User: The target is ubiquitin conjugating enzyme E2 I.

Target sequence: MLSFRKKYSILLSSLSVWMKSCVFKGFVAVPTKNPDGTMNLMNWECAIPGKKGTPWEGGLFKLRMLFKDDYPSSPPKCKFEPPLFHPNVYPSGTVCLSILEEDKDWRPAITIKQILLGIQELLNEPNIQDPAQAEAYTIYCQNRVEYEKRVRAQAKKFAPS

Starting minibinder sequence: SGELIARVEVVDKDGNVSVYIIEKFDDNTWEFVAELYSPEGIPLAWFMFEPYPYKEKNVLELIEKLKKSKNFEEGLEIIQKFVNENQ

Predicted starting complex, target first:
């Protein structure tokens, strides 16, 4: 199996300009840089837009993918930075999703695209069987009007300038 | 996933490979994906532009411009300009 290590030597400085652009509003996944200027393929900066037609629309939600040395045998850890108001996001920002759990639905063939699309879908389709934070979970279950108000406010807060 | 309309590959002077994937969905929206690979085939970047109901004629023109692009940065700028002008 192709090892993760072959990815470490490639330098791609032009993409950092695109990552910092406030004009781009879509999905992004780009490796970070090591202090020596080479690409860090174990740590990716990502962005997920809120799906159109949902209360999440207009938001651009930043998250980090952290890969372990045994990837693709293990899933990456996906962490919203900053953490989001969502029933399946831990207070740390970590996303709770079965395709991101080695002993549940993770499979080595799952791609970064499939992970990001799966997380976007999760945003508007919370899994009530896997609560990760009490505040959003409680509001989602008890007061859907207030839940959607909080989501829309969050989407506005994270709208790209 | 949608119907694949075009897959455009461009190799730059350093051997890096840009891949632009254009798909059309059942709701008549168009999705653009831009991927960058090293000469060894290592994925270096993935960008997906928000699906939108562009006019087919305009998307076909975009595809032709991408075929003539020289590198990934130029291809991304071409797509972003297209998105800005047609949304």
């Amino acid at each position: 199996m192709l090892s993760f290590r072959k990815k470490y030597s490639i330098l791609l400085s032009s993409l950092s300009v695109w990552m910092k652009s406030c004009v781009f509003k879509g999905f992004v996944a780009v490796p970070t840089k090591n202090p020596d200027g080479t690409m860090n393929l174990m740590n990716w900066e990502c962005a997920i837009p809120g799906k159109k037609g949902t209360p999440w629309e207009g938001g651009l939600f930043k998250l980090r993918m952290l890969f372990k040395d045994d990837y693709p045998s293990s899933p990456p850890k996906c962490k919203f930075e900053p953490p989001l108001f969502h029933p399946n996001v831990y207070p740390s920002g970590t996303v709770c999703l079965s395709i991101l759990e080695e002993d549940k639905d993770w499979r080595p063939a799952i791609t970064i695209k499939q992970i990001l699309l799966g997380i976007q879908e999760l945003l508007n389709e919370p899994n009530i069987q896997d609560p990760a934070q009490a505040e959003a979970y409680t509001i989602y279950c008890q007061n859907r009007v207030e839940y959607e108000k909080r989501v829309r406010a969050q989407a506005k807060k994270f709208a790209p300038s | 996933s949608g119907e694949l309309i075009a897959r455009v590959e461009v190799v730059d002077k350093d051997g890096n490979v840009s891949v632009y994937i254009i798909e059309k969905f059942d709701d008549n929206t168009w999705e653009f994906v831009a991927e960058l690979y090293s000469p060894e085939g290592i994925p270096l970047a993935w960008f997906m532009f928000e699906p939108y109901p562009y006019k087919e004629k305009n998307v076909l023109e975009l595809i032709e411009k991408l075929k003539k692009s020289k590198n990934f940065e130029e291809g991304l700028e071409i797509i972003q300009k297209f998105v800005n002008e047609n949304q």

Model: The structures discussed here are computed models, so every effect on binding is a prediction rather than a measurement.

User: For the first trial, would you expect Leu44→Trp + Met48→Ile to help this binder engage the target?

Model: No, it is predicted to hinder engagement severely. Both positions lie on the binder's fourth strand, where Leu44 rests against target Leu12, and Met48 meets target Phe27 through packing and a backbone hydrogen bond. The variant has no reliable placement on the target. Tryptophan's bulk or isoleucine's branching may spoil the fit, but their effects can't be separated. The starting sequence remains the working design.

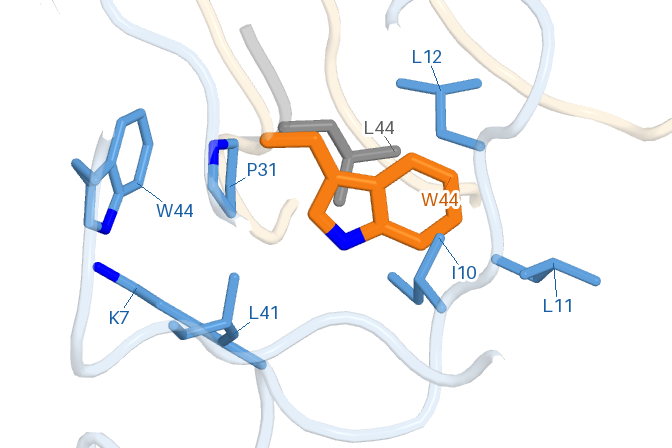
Leu44→Trp is overlaid on the earlier pose, with the old side chain gray, the new one orange, and target residues including Leu11, Leu12 and Pro31 blue. Each close-up shows one of several predicted models, with close polar atoms joined by dashes; the discussion ignores those that don't recur across predictions.

User: Say whether Tyr52→Asp raises binding.

Model: It does, by a large predicted margin. Tyrosine in this binder loop has no steady partner, whereas the negatively charged aspartate forms a salt bridge with target Lys52. Binder Met48 also gains packing against target Lys113 and Leu117, suggesting that the charge pair helps seat the neighboring strand. This becomes the working design.

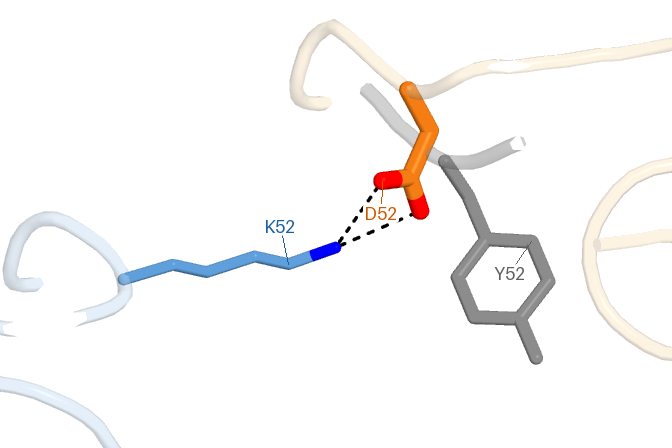
Tyr52→Asp is shown with target Lys52.

User: Does the Ala45→Gln + Met48→Phe variant hold on to the target more tightly?

Model: Seemingly not; its predicted grip loosens sharply. On the binder's fourth strand, Ala45 grazes target Leu15, Ala29 and Val30, while Met48 lies against target Phe27, Lys113 and Leu117. With both side chains enlarged, no dependable bound arrangement emerges. Crowding is plausible, though either substitution could be responsible, and neither is kept.

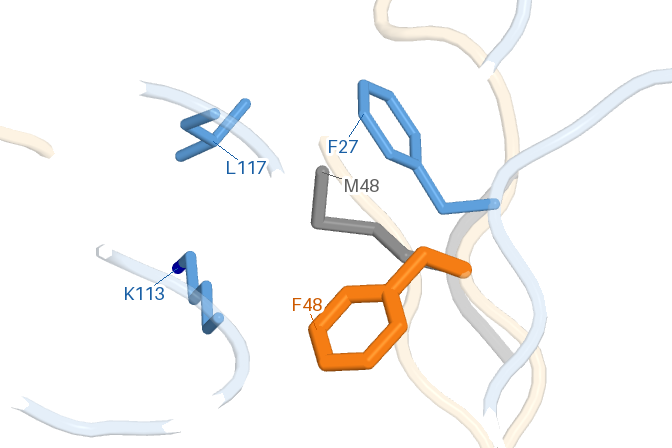
Met48→Phe is superimposed on the earlier pose beside target Phe27, Lys113 and Leu117.

User: Would you expect Trp46→Asp + Glu73→Thr to help engagement?

Model: No, modelled engagement is far worse. Binder Trp46, midway along the fourth strand, covers target Phe27, Ala29, Lys113 and Leu116, and its backbone hydrogen-bonds to that alanine. Glu73, on the binder's second helix, touches target Ser14. The variant's position is uncertain. Replacing a large ring with a charge on a mostly nonpolar patch is the likelier cause, but this trial doesn't isolate it. The working design stands.

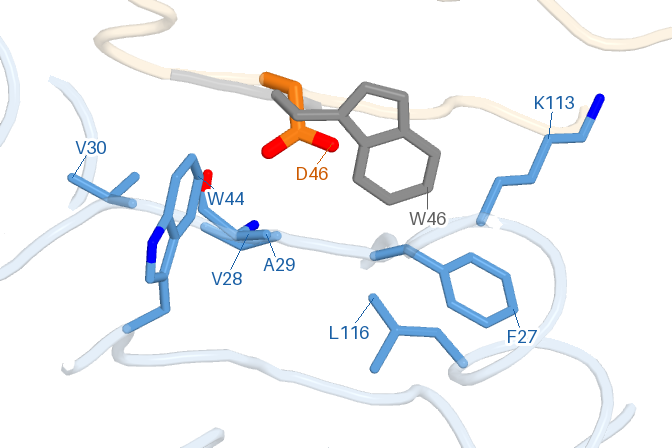
Trp46→Asp is laid onto the earlier pose near target Phe27, Ala29, Lys113 and Leu116.

User: Say whether Ala45→Thr raises binding.

Model: It doesn't; it lowers predicted binding greatly. The binder's alanine only brushes target Leu15, Ala29 and Val30, yet threonine alone leaves no convincing complex. The binder residues on either side sit close against the target, so there is probably little room for a branched, polar group. That would also fit the earlier result with glutamine. Alanine stays.

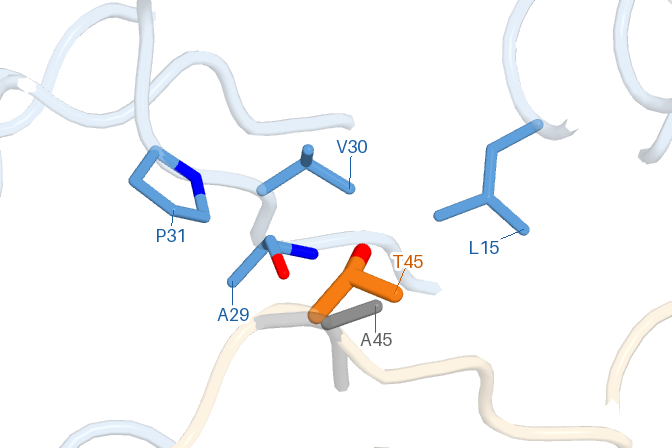
Ala45→Thr is overlaid on the earlier pose among target Leu15, Ala29, Val30 and Pro31.

User: Does the Phe47→Asn + Glu50→Val variant hold on more tightly?

Model: Seemingly not; its computed grip is much looser. Binder Phe47 reaches from the fourth strand into a hydrophobic cluster of target Trp18, Met19, Phe24, Val28 and Val30. In the following loop, binder Glu50 lies against target Pro49 and Lys52. The variant can't be placed with confidence. A small, polar asparagine would fill that cluster poorly, although the valine may contribute too. Both are dropped.

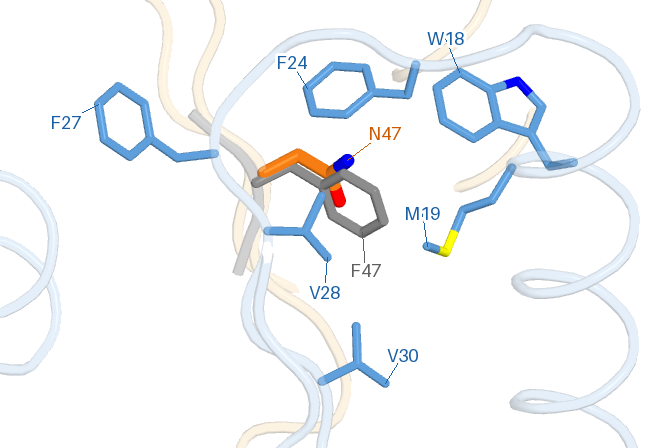
Phe47→Asn is set on the earlier pose with target Trp18, Met19, Phe24, Val28 and Val30.

User: Would you expect Met48→Glu + Glu77→Ile to help the binder engage?

Model: No, it is expected to hinder engagement greatly. Binder Met48 packs against target Phe27, Lys113 and Leu117, whereas Glu77, on the binder's second helix, only skims target Trp18. No trustworthy pose remains after the change. Glutamate might seem a good partner for that lysine, but burying a charge beside phenylalanine and leucine may cost more than pairing returns. The isoleucine's share is unknown, and the working design is unchanged.

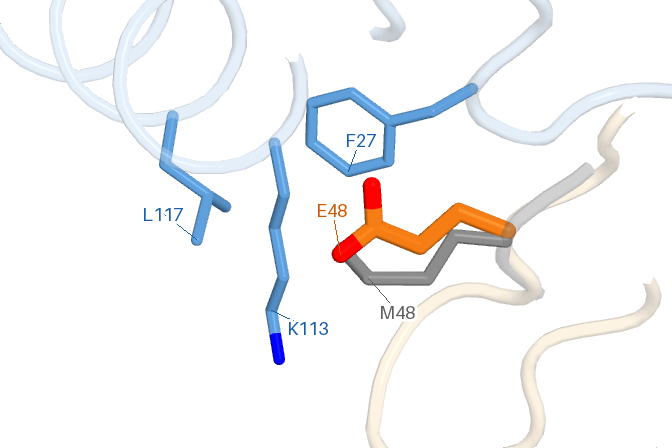
Met48→Glu is overlaid on the earlier pose next to target Phe27, Lys113 and Leu117.

User: Say whether Met48→His + Phe49→Asp raises binding.

Model: It doesn't; predicted binding falls steeply. These neighbors on the binder's fourth strand both meet aromatic rings: Met48 lies on target Phe27, and Phe49 on target Phe24. Making both more polar probably sacrifices hydrophobic packing, though the variant's placement is too uncertain to show new contacts. Neither substitution is carried forward.

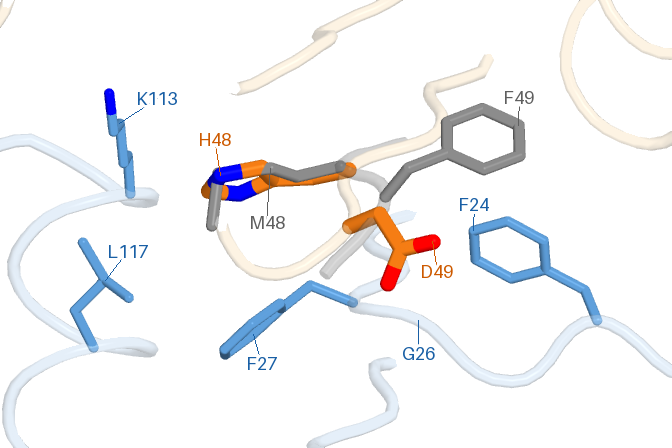
Met48→His + Phe49→Asp is superimposed on the earlier pose near target Phe24, Phe27, Lys113 and Leu117.

User: Does the variant with only Met48→Asp hold on more tightly?

Model: Seemingly not; its modelled grip weakens drastically. Methionine offers target Phe27, Lys113 and Leu117 a long, flexible, nonpolar chain, and with a short, charged aspartate the binder has no credible pose. Because this substitution comes alone, it is firmer evidence that the patch prefers hydrophobic contact despite its lysine. The working design keeps Met48.

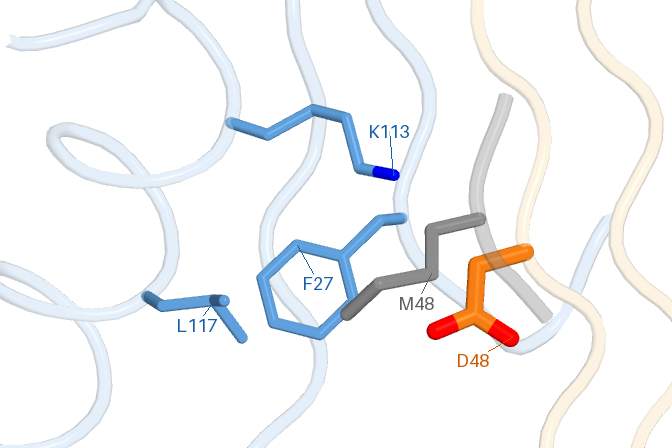
Met48→Asp is shown with target Phe27, Lys113 and Leu117.

User: Would you expect Leu36→Ala + Glu50→Val to help engagement?

Model: No, predicted engagement suffers badly. Leu36, on the binder's third strand, touches target Leu11, while the shorter alanine makes no lasting contact. In the binder's loop, Val50 gives up glutamate's packing against target Pro49 and Lys52 and merely grazes target Phe27. Either loss could matter, and both substitutions are discarded.

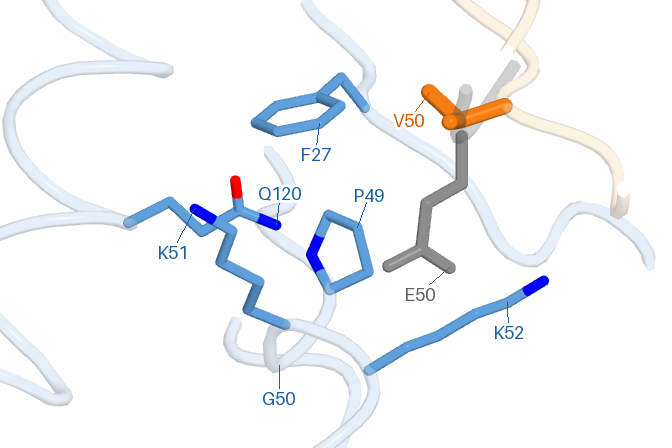
Glu50→Val is shown near target Phe27, Pro49, Lys52 and Gln120.

User: Say whether Trp46→Phe + Phe49→Trp raises binding.

Model: It does, according to the prediction. Binder Phe46 keeps the backbone hydrogen bond to target Ala29 and the packing against target Ala29, Lys113 and Leu116, but no longer covers target Phe27. Binder Trp49 meets target Phe24, as phenylalanine did. Meanwhile, binder Glu50 picks up contact with target Phe27 and a hydrogen bond to target Gln120, and binder Glu73 hydrogen-bonds to target Ser14. Redistributing aromatic bulk may let the surfaces settle together better. Neither substitution can be credited alone, and both enter the working design.

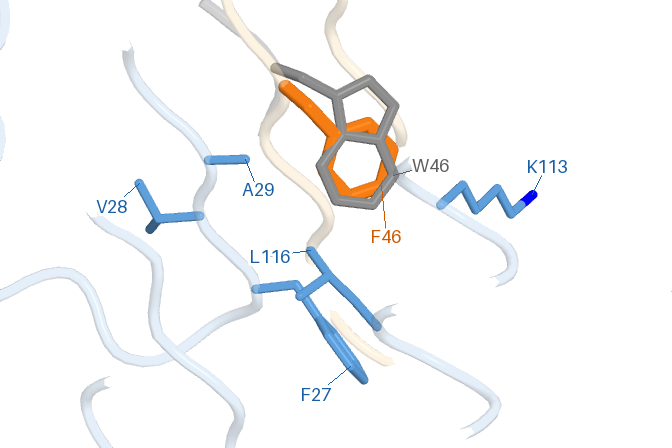
Trp46→Phe is shown with target Phe27, Ala29, Lys113 and Leu116.

User: Does the Pro43→Leu variant hold on more tightly?

Model: Seemingly not; its predicted grip stays similar. Pro43, in the loop before the binder's fourth strand, lightly brushes target Leu41 and Trp44. Leucine packs more fully against that tryptophan, but binder Glu50 loses its contact with target Pro49 and its hydrogen bond to target Gln120. The gain and losses may cancel, and the working design retains proline.

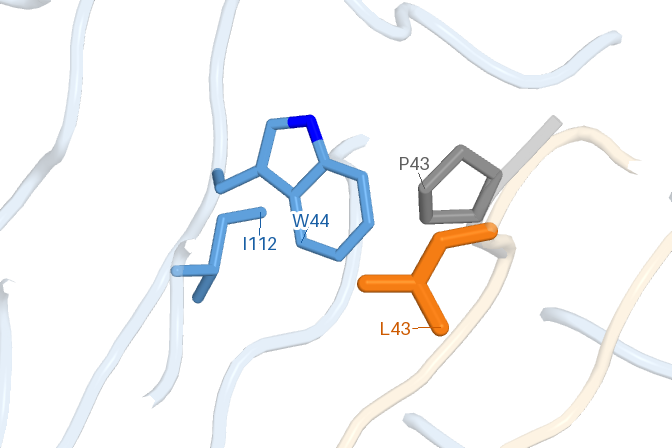
Pro43→Leu is shown beside target Trp44 and Ile112.

User: Would you expect Pro43→Leu + Glu73→Ile to help the binder engage?

Model: Yes, it is predicted to help. Binder Leu43 again meets target Trp44. On the binder's second helix, Ile73 gives up glutamate's hydrogen bond to target Ser14 but packs against both that serine and target Leu15. Binder Glu50 gains contact with target Lys52 and leaves target Phe27. Since leucine alone makes little difference, the benefit probably comes from isoleucine's added hydrophobic contact, by itself or together with the leucine. Both join the working design.

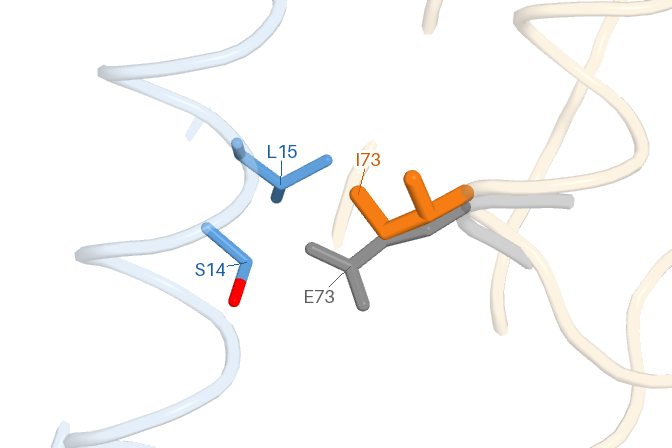
Glu73→Ile is shown with target Ser14 and Leu15.

User: Say whether Phe47→Val + Met48→Tyr raises binding.

Model: It doesn't; it lowers computed binding. Binder Phe47 contacts target Leu15, Trp18, Met19, Phe24, Val28 and Val30, of which valine reaches only Phe24. Binder Tyr48 preserves methionine's backbone hydrogen bond and packing partners, so a ring can apparently fit there. Elsewhere, binder Asn16 loses a hydrogen bond to target Tyr8, and binder Glu50 trades target Pro49 and Lys52 for target Phe27. The underfilled hydrophobic cluster is the likeliest explanation, though tyrosine may play a part. The working design stays as it is.

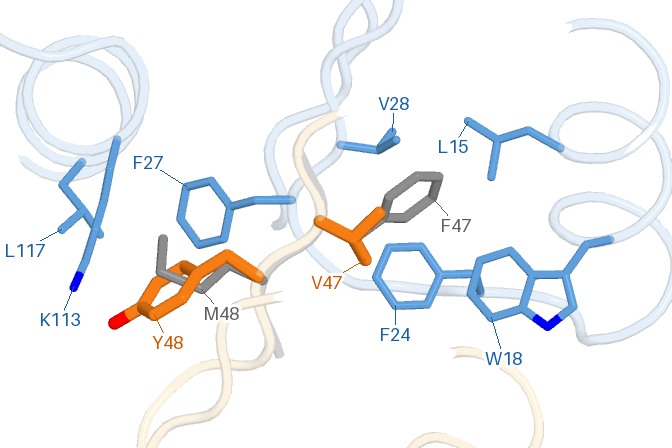
Phe47→Val + Met48→Tyr is shown among target Leu15, Trp18, Phe24, Phe27, Lys113 and Leu117.

User: Does the Phe46→Asn + Met48→Leu variant hold on more tightly?

Model: Seemingly not; its predicted grip is far weaker. Binder Phe46 and Met48 together cover target Phe27, Ala29, Lys113, Leu116 and Leu117, and the variant finds no well-defined position. Leucine remains nonpolar, so suspicion falls more on asparagine, echoing the earlier aspartate at that site, but neither is tested alone. The pair is not kept.

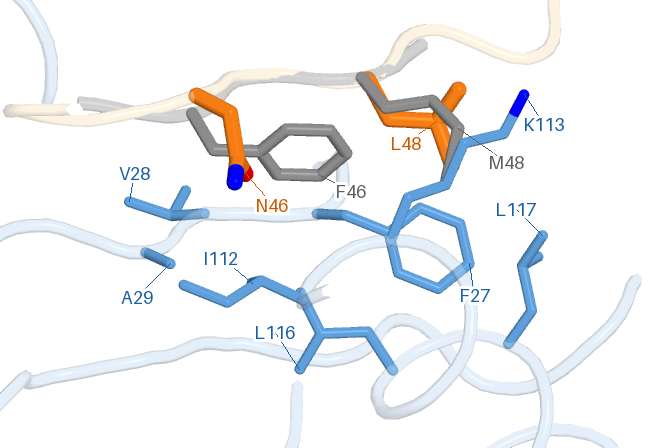
Phe46→Asn + Met48→Leu is laid onto the earlier pose with target Phe27, Ala29, Lys113, Leu116 and Leu117.

User: Which design comes out best overall?

Model: The working design carrying Pro43→Leu + Trp46→Phe + Phe49→Trp + Tyr52→Asp + Glu73→Ile. Its predicted binding is far better than the starting design's, and its interface is modelled with confidence.

Final sequence: SGELIARVEVVDKDGNVSVYIIEKFDDNTWEFVAELYSPEGILLAFFMWEPDPYKEKNVLELIEKLKKSKNFIEGLEIIQKFVNENQ

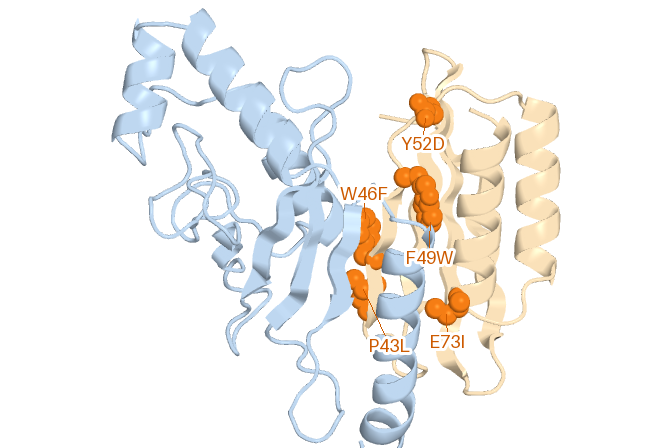
The whole final complex shows the target in pale blue and the binder in pale orange, with side chains that differ from the start as orange spheres.

User: What does this target want from a binder?

Model: The predictions favor a hydrophobic binder strand whose backbone pairs with target Ala29 and Phe27 through positions 46 and 48. Along that strand, they favor a small alanine at 45, an aromatic ring at 46, phenylalanine at 47 to fill the cluster around target Trp18, flexible methionine at 48, and another aromatic at 49 against target Phe24. Binder Phe46 with Trp49 fares better than the reverse arrangement.

Around this core, the models prefer binder Asp52 opposite target Lys52, and nonpolar Ile73 beside target Leu15, accompanied by binder Leu43. The best design also retains Leu36, Leu44 and Glu50, whose replacements appear only in pairs. Its Glu31 salt bridge to target Lys113 and its helix contacts from Phe72, Leu76 and Gln80 are never varied, so their importance is unknown.

The predictions argue against enlarging binder position 45 or placing aspartate at 48, each very costly alone. Paired substitutions also suggest avoiding a smaller side chain at 47, and charged or small polar residues anywhere from 46 to 49.